Antibody Fv variants against a Pyrobaculum LigA domain protein

The target is a Pyrobaculum protein containing an extradiol ring-cleavage dioxygenase LigAB LigA subunit domain. The site is a largely helical surface that mixes charged and hydrophobic side chains and extends to the C-terminal tail.

Target sequence: MISRNDKFKIESLLRDFHLKPEVRERFKKEPDRVMQEYGIDPNYWPLLKEGRLRTLYQMGIHQLLLYHLAHVLGIKRDEYVRRINSPEY

Starting Fv: VH: QVQLVQSGAEVKKPGSSVKVSCKASGGNFNSLALSWVRQAPGQGLEYLGYIEPIPDIVNYNEKFKGRVTITADKSTSTAYMELSSLRSEDTAVYYCARFRPPSIFIKKLDDVWGQGTMVTVSS VL: DVVMTQSPLSLPVTLGQPASISCRSSQSLTNSDGDTDLNWFQQRPGQSPRRLIYKGSNRASGVPDRFSGSGSGTDFTLKISRVEAEDVGVYYCMQDFYFPRTFGQGTKLEIK

Computed backbone of the complex, before any changes:
């Protein structure tokens, strides 16, 4: 189970993908810098960059916020459904 | 670049257990998803399951439930697959592999496979 | 489990000639956006498997452009435009849409 603090940091970024278009666009260009600024542990960076949605869901990240990540990553609806339900994502 | 190196060949008796190791180097082990696949002589490939060391998530093919245990040791960057109650039909080459999902940051899919570990079960 | 059926199981080919391998799945692997979770692997004699094609038609890193994948729904094809000596081995399709991942039984490609 992810720590409460790490969960808060990740969810803050994902929430800002919806609320702050400039954050969403910066993430596409310099994802590591953005995640560093949100204080996200580098061990989680590949999960966010690769869109490992089921893994993030199983860690306790709120499902609605995972949709915002999918949108930033260009993951379309059917692929989103596959990834959130696949044991390897 | 990630490299996966597996433990050496094993000869086992029926009813015993085997534990195959897969050591990762040249990458971030904690963020890998490592799969286990086997190939019996003259047979096709068969998926066993996978592990994500963070957040320590494991999923098994139901065909092997109760006999397969997949674990990871983050401190040594090593994943393990243990198969218990061995039978002669478990004779196979066992592979670990990293399969990476596509993303806007990863332009081409690039898998990494271990060299394989032959496990022979004979009386 | 999704059953993957390959044809042919043995494929002798003359060097320099094209080769074609078919794979059929028991369930559709293609979504409404046209994305397909069908993969092709090559296993050369004595080596670990190597992914050639992912998502139906995309070549993996380092795979020559003589390899191509096509198909949708339940019917898929791997083509090699000009077979070379290094292409000898067994080719597997694999679906990655349903858990667990499942493989076809393999097609052994040999040079005549």
């Amino acid at each position: 189970m992810i720590s409460r603090n790490d969960k808060f940091k990740i969810e803050s970024l994902l929430r800002d993908f919806h609320l702050k278009p400039e954050v969403r666009e910066r993430f596409k260009k310099e994802p590591d810098r953005v995640m560093q600024e949100y204080g996200i542990d580098p061990n989680y960076w590949p999960l966010l960059k690769e869109g490992r949605l089921r893994t993030l869901y199983q860690m306790g990240i709120h499902q609605l916020l995972l949709y915002h990540l999918a949108h930033v990553l260009g993951i379309k609806r059917d692929e989103y459904v596959r990834r959130i339900n696949s044991p390897e994502y | 670049q990630v490299q996966l190196v597996q433990s050496g060949a094993e000869v086992k008796k029926p009813g015993s257990s085997v534990k195959v190791s897969c050591k990762a180097s040249g990458g971030n082990f904690n963020s890998l998803a490592l799969s286990w696949v086997r190939q019996a002589p003259g047979q096709g490939l068969e998926y066993l399951g996978y592990i994500e060391p963070i957040p320590d998530i494991v999923n098994y093919n139901e065909k092997f439930k109760g006999r397969v245990t997949i674990t990871a040791d983050k401190s040594t960057s090593t994943a393990y697959m243990e198969l218990s109650s061995l039978r002669s039909e478990d004779t196979a080459v066992y592979y670990c592999a990293r399969f990476r999902p596509p993303s806007i940051f990863i332009k081409k899919l690039d898998d990494v496979w271990g060299q394989g570990t032959m496990v022979t079960v004979s009386s | 489990d999704v059953v993957m059926t390959q044809s042919p199981l043995s494929l002798p080919v003359t060097l320099g000639q094209p080769a074609s391998i078919s794979c059929r799945s028991s369930q559709s692997l293609t979504n409404s956006d046209g994305d397909t979770d069908l993969n092709w692997f090559q296993q050369r004699p004595g080596q670990s498997p190597r992914r050639l094609i992912y998502k139906g038609s995309n070549r993996a890193s380092g795979v020559p452009d003589r390899f191509s994948g096509s198909g949708s729904g339940t019917d898929f094809t791997l083509k090699i435009s000009r077979v070379e000596a290094e292409d000898v081995g067994v080719y597997y399709c694999m679906q990655d849409f349903y858990f667990p991942r499942t493989f076809g039984q393999g097609t052994k490609l040999e040079i005549k």

All structures and outcomes here come from computation, not experiment. Numbering is sequential along each chain, and the template is the best design so far, on which each mutant is built.

The light-chain p.Asp33Ser/p.Lys55Arg/p.Phe99Ile mutant's affinity is estimated to be close to that of the starting template. Ser33 hydrogen-bonds to target Asp78 and removes a negative charge beside it. Arg55 keeps the salt bridge to target Glu79 but lies near target Arg83 as well as Arg82, while Ile99 still rests on target Pro87. Small effects may cancel, and none of the mutations is kept.

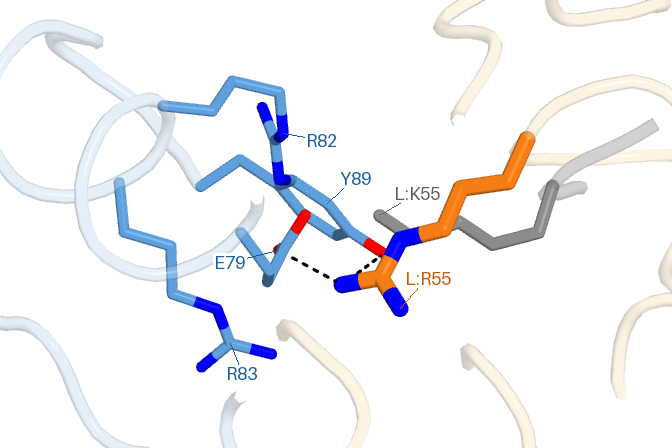
Light-chain p.Lys55Arg, with the old side chain gray, the new one orange, and target Glu79, Arg82, Arg83 and Tyr89 blue. Dashes in these pictures mark polar contacts in a single prediction; a bond that most other predictions lack is treated as absent in the text.

Per the model, heavy-chain p.Asn30Gln probably leaves recognition intact. The longer CDR-H1 amide stays against target Asn43 and adds a hydrogen bond to it, without evident benefit. The template keeps Asn30.

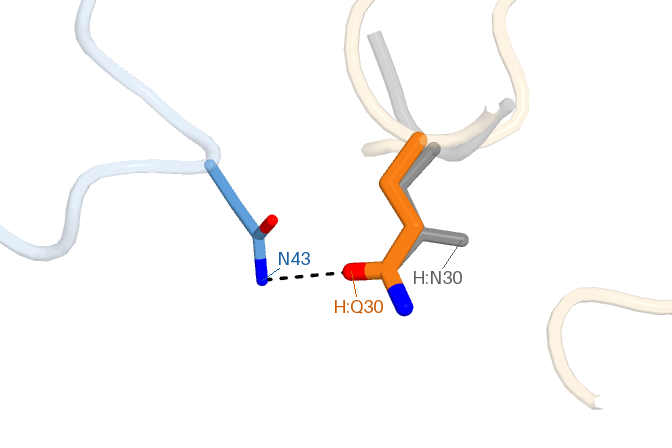
Heavy-chain p.Asn30Gln beside target Asn43.

For light-chain p.Phe99Tyr, the predicted verdict is an equivalent binder. The CDR-L3 ring extends its contact from target Pro87 to Glu88, while heavy-chain Ser35 loses its hydrogen bond to that glutamate. The template stands.

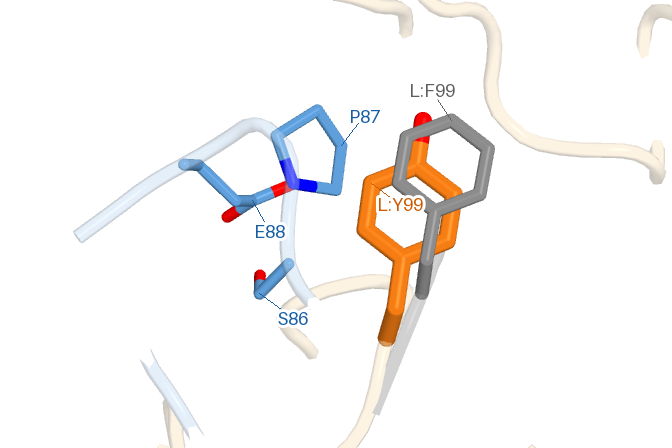
Light-chain p.Phe99Tyr with target Ser86, Pro87 and Glu88.

The heavy-chain p.Pro101Glu mutant has an estimated affinity near the template's and is set aside. The CDR-H3 proline lies against target Tyr89, whereas glutamate finds no lasting partner, so that packing appears dispensable here.

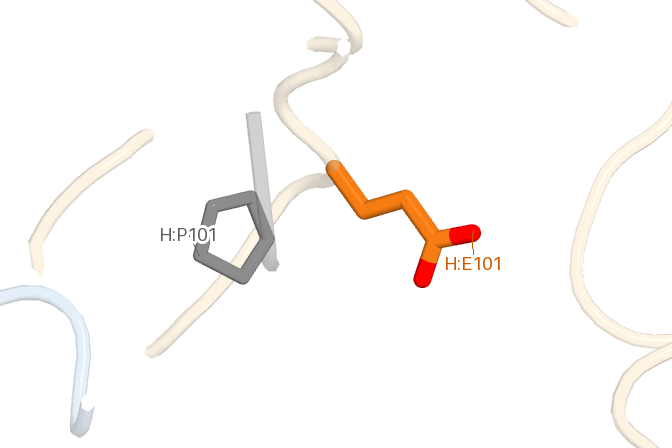
Heavy-chain p.Pro101Glu, with the old binder overlaid on the new pose.

In the model, light-chain p.Arg101Lys probably preserves recognition. Lysine retains the CDR-L3 salt bridge to target Glu88, suggesting that either cation serves. The bridge from light-chain Lys55 to target Glu79 disappears without apparent net cost. The template is unchanged.

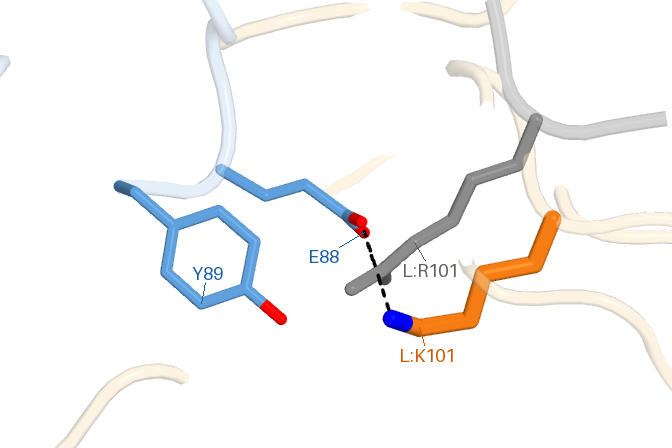
Light-chain p.Arg101Lys with target Glu88 and Tyr89.

Light-chain p.Phe99Leu is computed to be an equivalent binder and is not kept. Leucine gives up target Pro87 and only grazes Ser86. With tyrosine also tolerated, this position seems undemanding.

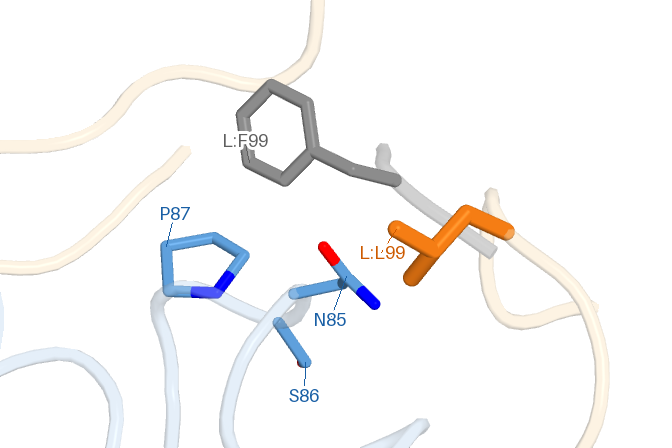
Light-chain p.Phe99Leu with target Asn85, Ser86 and Pro87.

The light-chain p.Asp37Tyr mutant's affinity is estimated to be far higher than the template's. In CDR-L1, aspartate pairs with target Arg82 but also sits near the like-charged Glu79. Tyrosine packs against both and hydrogen-bonds to Glu79, so a neutral, polar ring probably suits this mixed-charge patch better than an acid. Light-chain Lys55 loses both its bridge to target Glu79 and its proximity to Arg82, and heavy-chain Asn59 gains a hydrogen bond to the target Pro87 backbone. This mutant becomes the template.

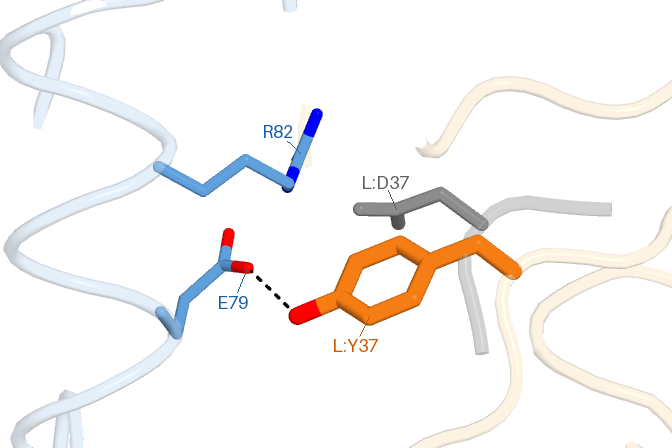
Light-chain p.Asp37Tyr with target Glu79 and Arg82.

Per the model, heavy-chain p.Pro55Ala probably enhances recognition. The CDR-H2 proline touches target Thr55 and Met59, and alanine keeps only Met59. However, heavy-chain Ile54 now reaches target Leu47, and heavy-chain Tyr50 bonds to the target Tyr89 backbone. Removing the proline's constraint may let the loop settle more favorably. The mutation is carried forward.

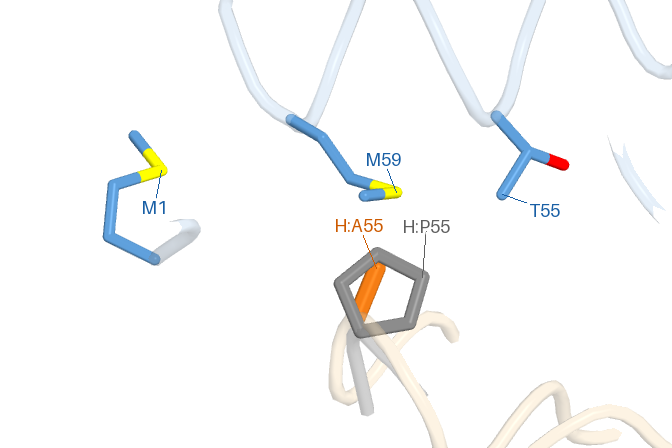
Heavy-chain p.Pro55Ala with target Met1, Thr55 and Met59.

For heavy-chain p.Ile54Leu, the modelled verdict is an equivalent binder. Both isomers cover target Asn43, Tyr44 and Leu47, although the bond from heavy-chain Tyr50 to target Tyr89 is lost. The template keeps isoleucine.

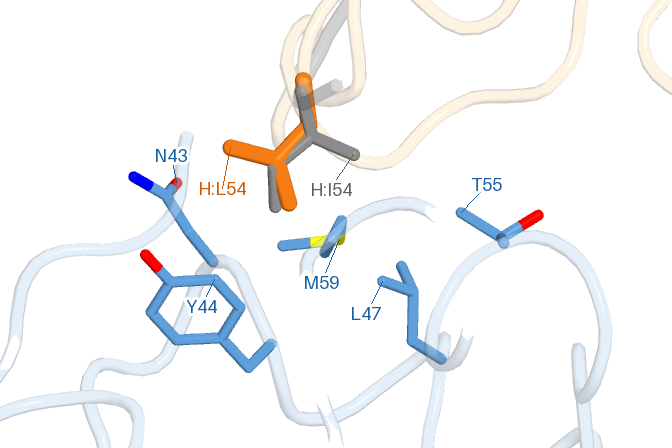
Heavy-chain p.Ile54Leu with target Asn43, Tyr44 and Leu47.

Heavy-chain p.Ser31Asp/p.Phe105Leu with light-chain p.Phe99Leu gives a lower estimated affinity than the template and is dropped. In CDR-H1, Ser31 touches target Pro46 and bonds through its backbone to target Arg52, and aspartate does neither. Leu105 in CDR-H3 meets the same target residues as the larger phenylalanine: Phe27, Lys28, Pro31, Lys49 and Leu73. Light-chain Leu99 trades target Pro87 for Tyr89. Since that mutation is neutral on the earlier template, suspicion falls on the heavy-chain pair, though neither is isolated.

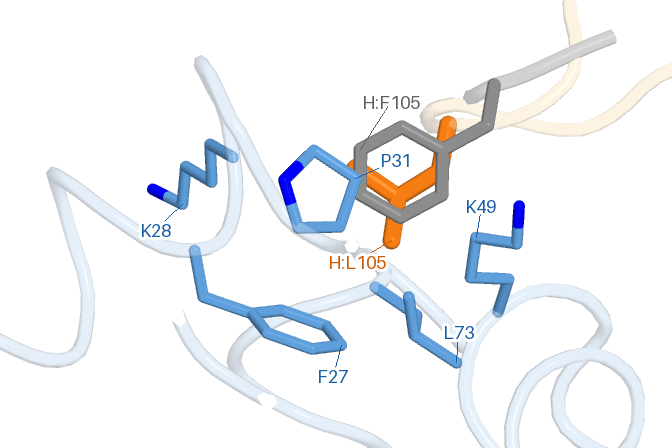
Heavy-chain p.Phe105Leu with target Phe27, Lys28, Pro31, Lys49 and Leu73.

According to the model, light-chain p.Phe97Arg probably leaves recognition intact. The CDR-L3 phenylalanine leans on target Arg82, which the new arginine scarcely reaches, so this contact seems to contribute little. The mutation is not retained.

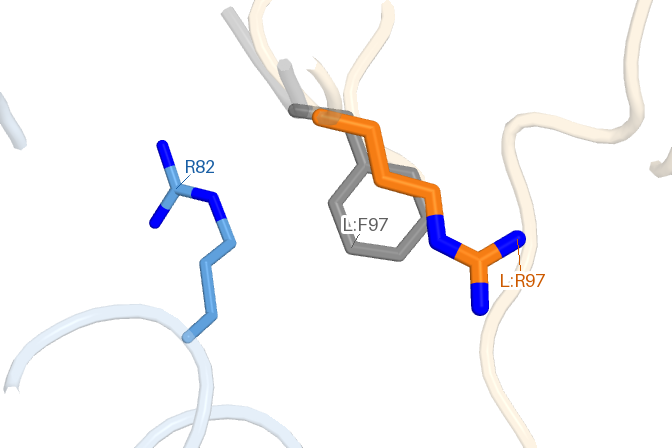
Light-chain p.Phe97Arg beside target Arg82.

Heavy-chain p.Ser35Arg is predicted to give an equivalent binder. This CDR-H1 serine has no stable contact in the current template, while arginine forms a salt bridge to target Glu88 and a hydrogen bond to Tyr89. Light-chain Arg101 loses contacts with those same residues, so the arginines may be competing for partners. Serine stays.

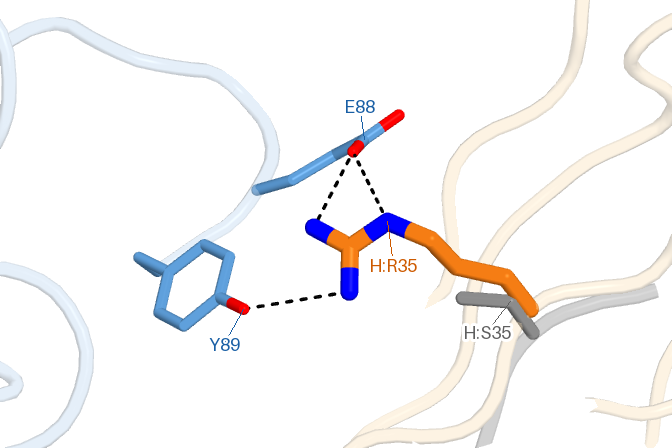
Heavy-chain p.Ser35Arg with target Glu88 and Tyr89.

The light-chain p.Ser32Arg mutant's estimated affinity is close to the template's. In CDR-L1, a salt bridge replaces serine's side-chain hydrogen bond to target Asp78, and the backbone bond persists. The nearby positive charge of target Arg77 may offset any gain. The template is unchanged.

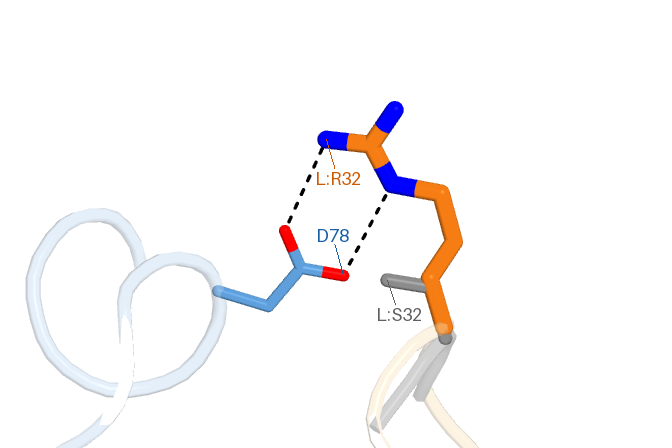
Light-chain p.Ser32Arg beside target Asp78.

Per the model, heavy-chain p.Asn28Tyr/p.Leu32Gln/p.Phe105Trp probably impairs recognition. In CDR-H1, Tyr28 exchanges a hydrogen bond to target Asn43 for packing against Pro42, and Gln32, like leucine, only brushes target Arg52. Trp105 keeps the phenylalanine's partners and bonds to the target Lys28 backbone, but heavy-chain Tyr50, Asn59 and Ser103 each lose a hydrogen bond to the target backbone. Added bulk may disturb the fit, though no single mutation can be blamed. All are discarded.

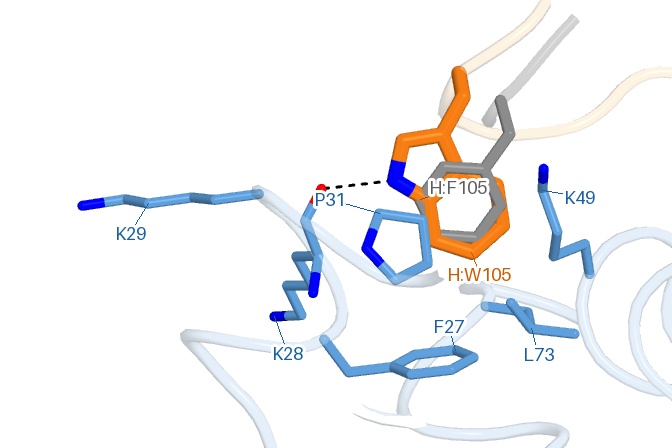
Heavy-chain p.Phe105Trp with target Phe27, Lys28, Pro31, Lys49 and Leu73.

For heavy-chain p.Leu32Met/p.Pro53Ile/p.Ile54Leu, the predicted verdict is an improved binder, and all three enter the template. Leu54 adds target Met59 to the isoleucine's contacts, Met32 remains at the fringe of target Arg52, and position 53 has no firm contact before or after. Because p.Ile54Leu alone is neutral, the gain appears to need at least one companion, perhaps through a change in loop shape. The contacts do not settle which.

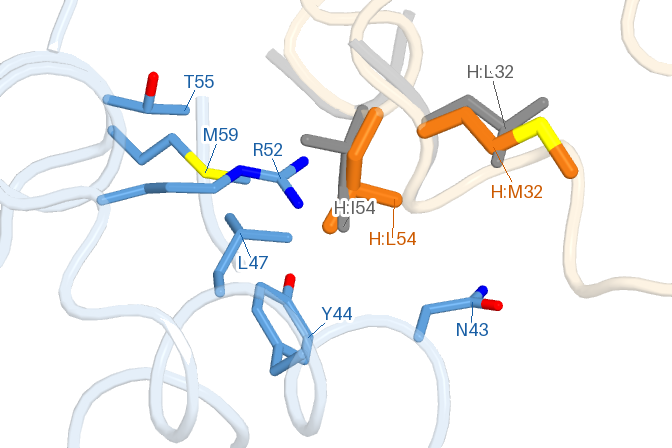
Heavy-chain p.Leu32Met/p.Ile54Leu with target Asn43, Tyr44, Leu47, Arg52 and Met59.

The heavy-chain p.Glu52Leu mutant's affinity is estimated to be far below the template's. This CDR-H2 glutamate forms a salt bridge with target Arg52 and a hydrogen bond with target Thr55. Leucine touches both but can make neither bond, and heavy-chain Ser31 also loses its hold on that arginine. The likely cost is a target charge left at the interface without its partner. Glutamate stays.

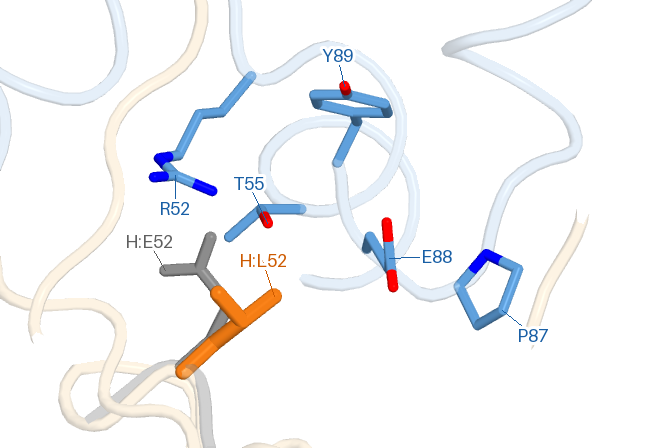
Heavy-chain p.Glu52Leu with target Arg52, Thr55, Pro87, Glu88 and Tyr89.

In the model, heavy-chain p.Asn28Tyr/p.Ser31Met/p.Arg100Asn probably impairs recognition severely. Tyr28 lacks the hydrogen bond to target Asn43. Met31 reaches target Tyr44, Leu47 and Met59 but abandons the backbone bond to Arg52. Asn100 in CDR-H3 loses the salt bridge to target Glu50, which heavy-chain Arg98 takes up while approaching target Arg52. Heavy-chain Glu52 also loses its bridge to that target arginine, a plausible cause of the drop that cannot be traced to one mutation. The template stands.

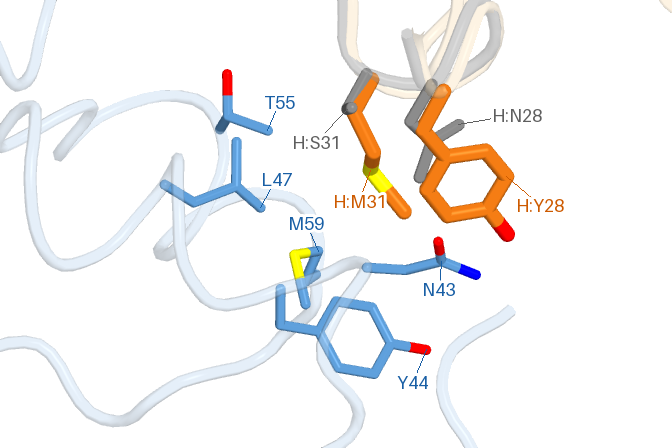
Heavy-chain p.Asn28Tyr/p.Ser31Met with target Asn43, Tyr44, Leu47 and Met59, the old binder overlaid on the new pose.

Heavy-chain p.Arg100Thr/p.Phe105Glu with light-chain p.Asp33Thr is computed to be an impaired binder and is not kept. Thr100 touches target Glu50 without the former salt bridge. Glu105 pairs with target Lys49 but leaves Phe27, Lys28 and Leu73 and lies near target Asp32. Light-chain Thr33 loses target Lys76 and hardly meets Asp78. Lost hydrophobic packing and lost polar contacts may both contribute.

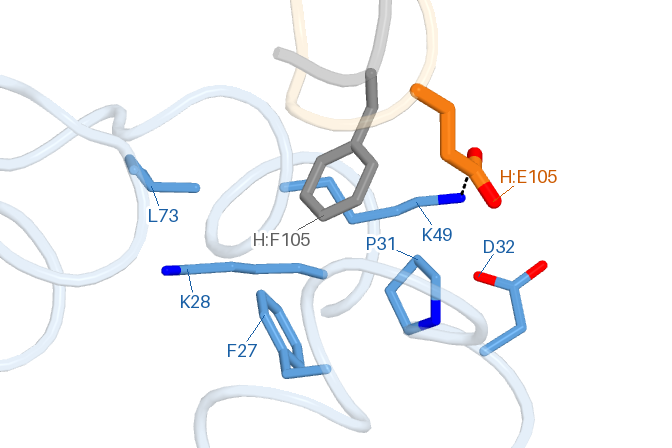
Heavy-chain p.Phe105Glu with target Phe27, Pro31, Asp32, Lys49 and Leu73.

The best design overall combines light-chain p.Asp37Tyr with heavy-chain p.Leu32Met/p.Pro53Ile/p.Ile54Leu/p.Pro55Ala. It is predicted to bind far better than the start, and its interface is modelled with confidence.

Final Fv: VH: QVQLVQSGAEVKKPGSSVKVSCKASGGNFNSMALSWVRQAPGQGLEYLGYIEILADIVNYNEKFKGRVTITADKSTSTAYMELSSLRSEDTAVYYCARFRPPSIFIKKLDDVWGQGTMVTVSS VL: DVVMTQSPLSLPVTLGQPASISCRSSQSLTNSDGDTYLNWFQQRPGQSPRRLIYKGSNRASGVPDRFSGSGSGTDFTLKISRVEAEDVGVYYCMQDFYFPRTFGQGTKLEIK

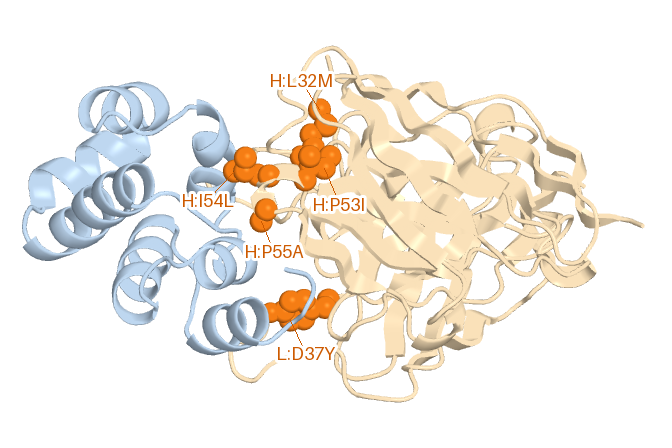
The final complex, with the target pale blue, the binder pale orange and the side chains that differ from the start as orange spheres.

The predictions most clearly favor an acid at heavy-chain 52, facing target Arg52 and Thr55, and tyrosine at light-chain 37, spanning target Glu79 and Arg82. They also favor an aliphatic side chain at heavy-chain 54 against target Tyr44, Leu47 and Met59, alanine over proline at heavy-chain 55, and heavy-chain Met32, Ile53 and Leu54 as a set. Less directly, since the evidence comes from combined mutations, they support keeping the small heavy-chain Ser31, the positive heavy-chain Arg100 opposite target Glu50, and heavy-chain Phe105 on the hydrophobic patch around target Phe27 and Leu73.

In these models, either cation serves at light-chain 101 opposite target Glu88, and light-chain 97 and 99 tolerate change. New polar contacts from heavy-chain 30 or 35 or light-chain 32 bring no clear gain. The predictions argue against an acid at light-chain 37, call for caution with charge or altered bulk at heavy-chain 31 and 105, and above all disfavor changes that separate target Arg52 from its glutamate partner.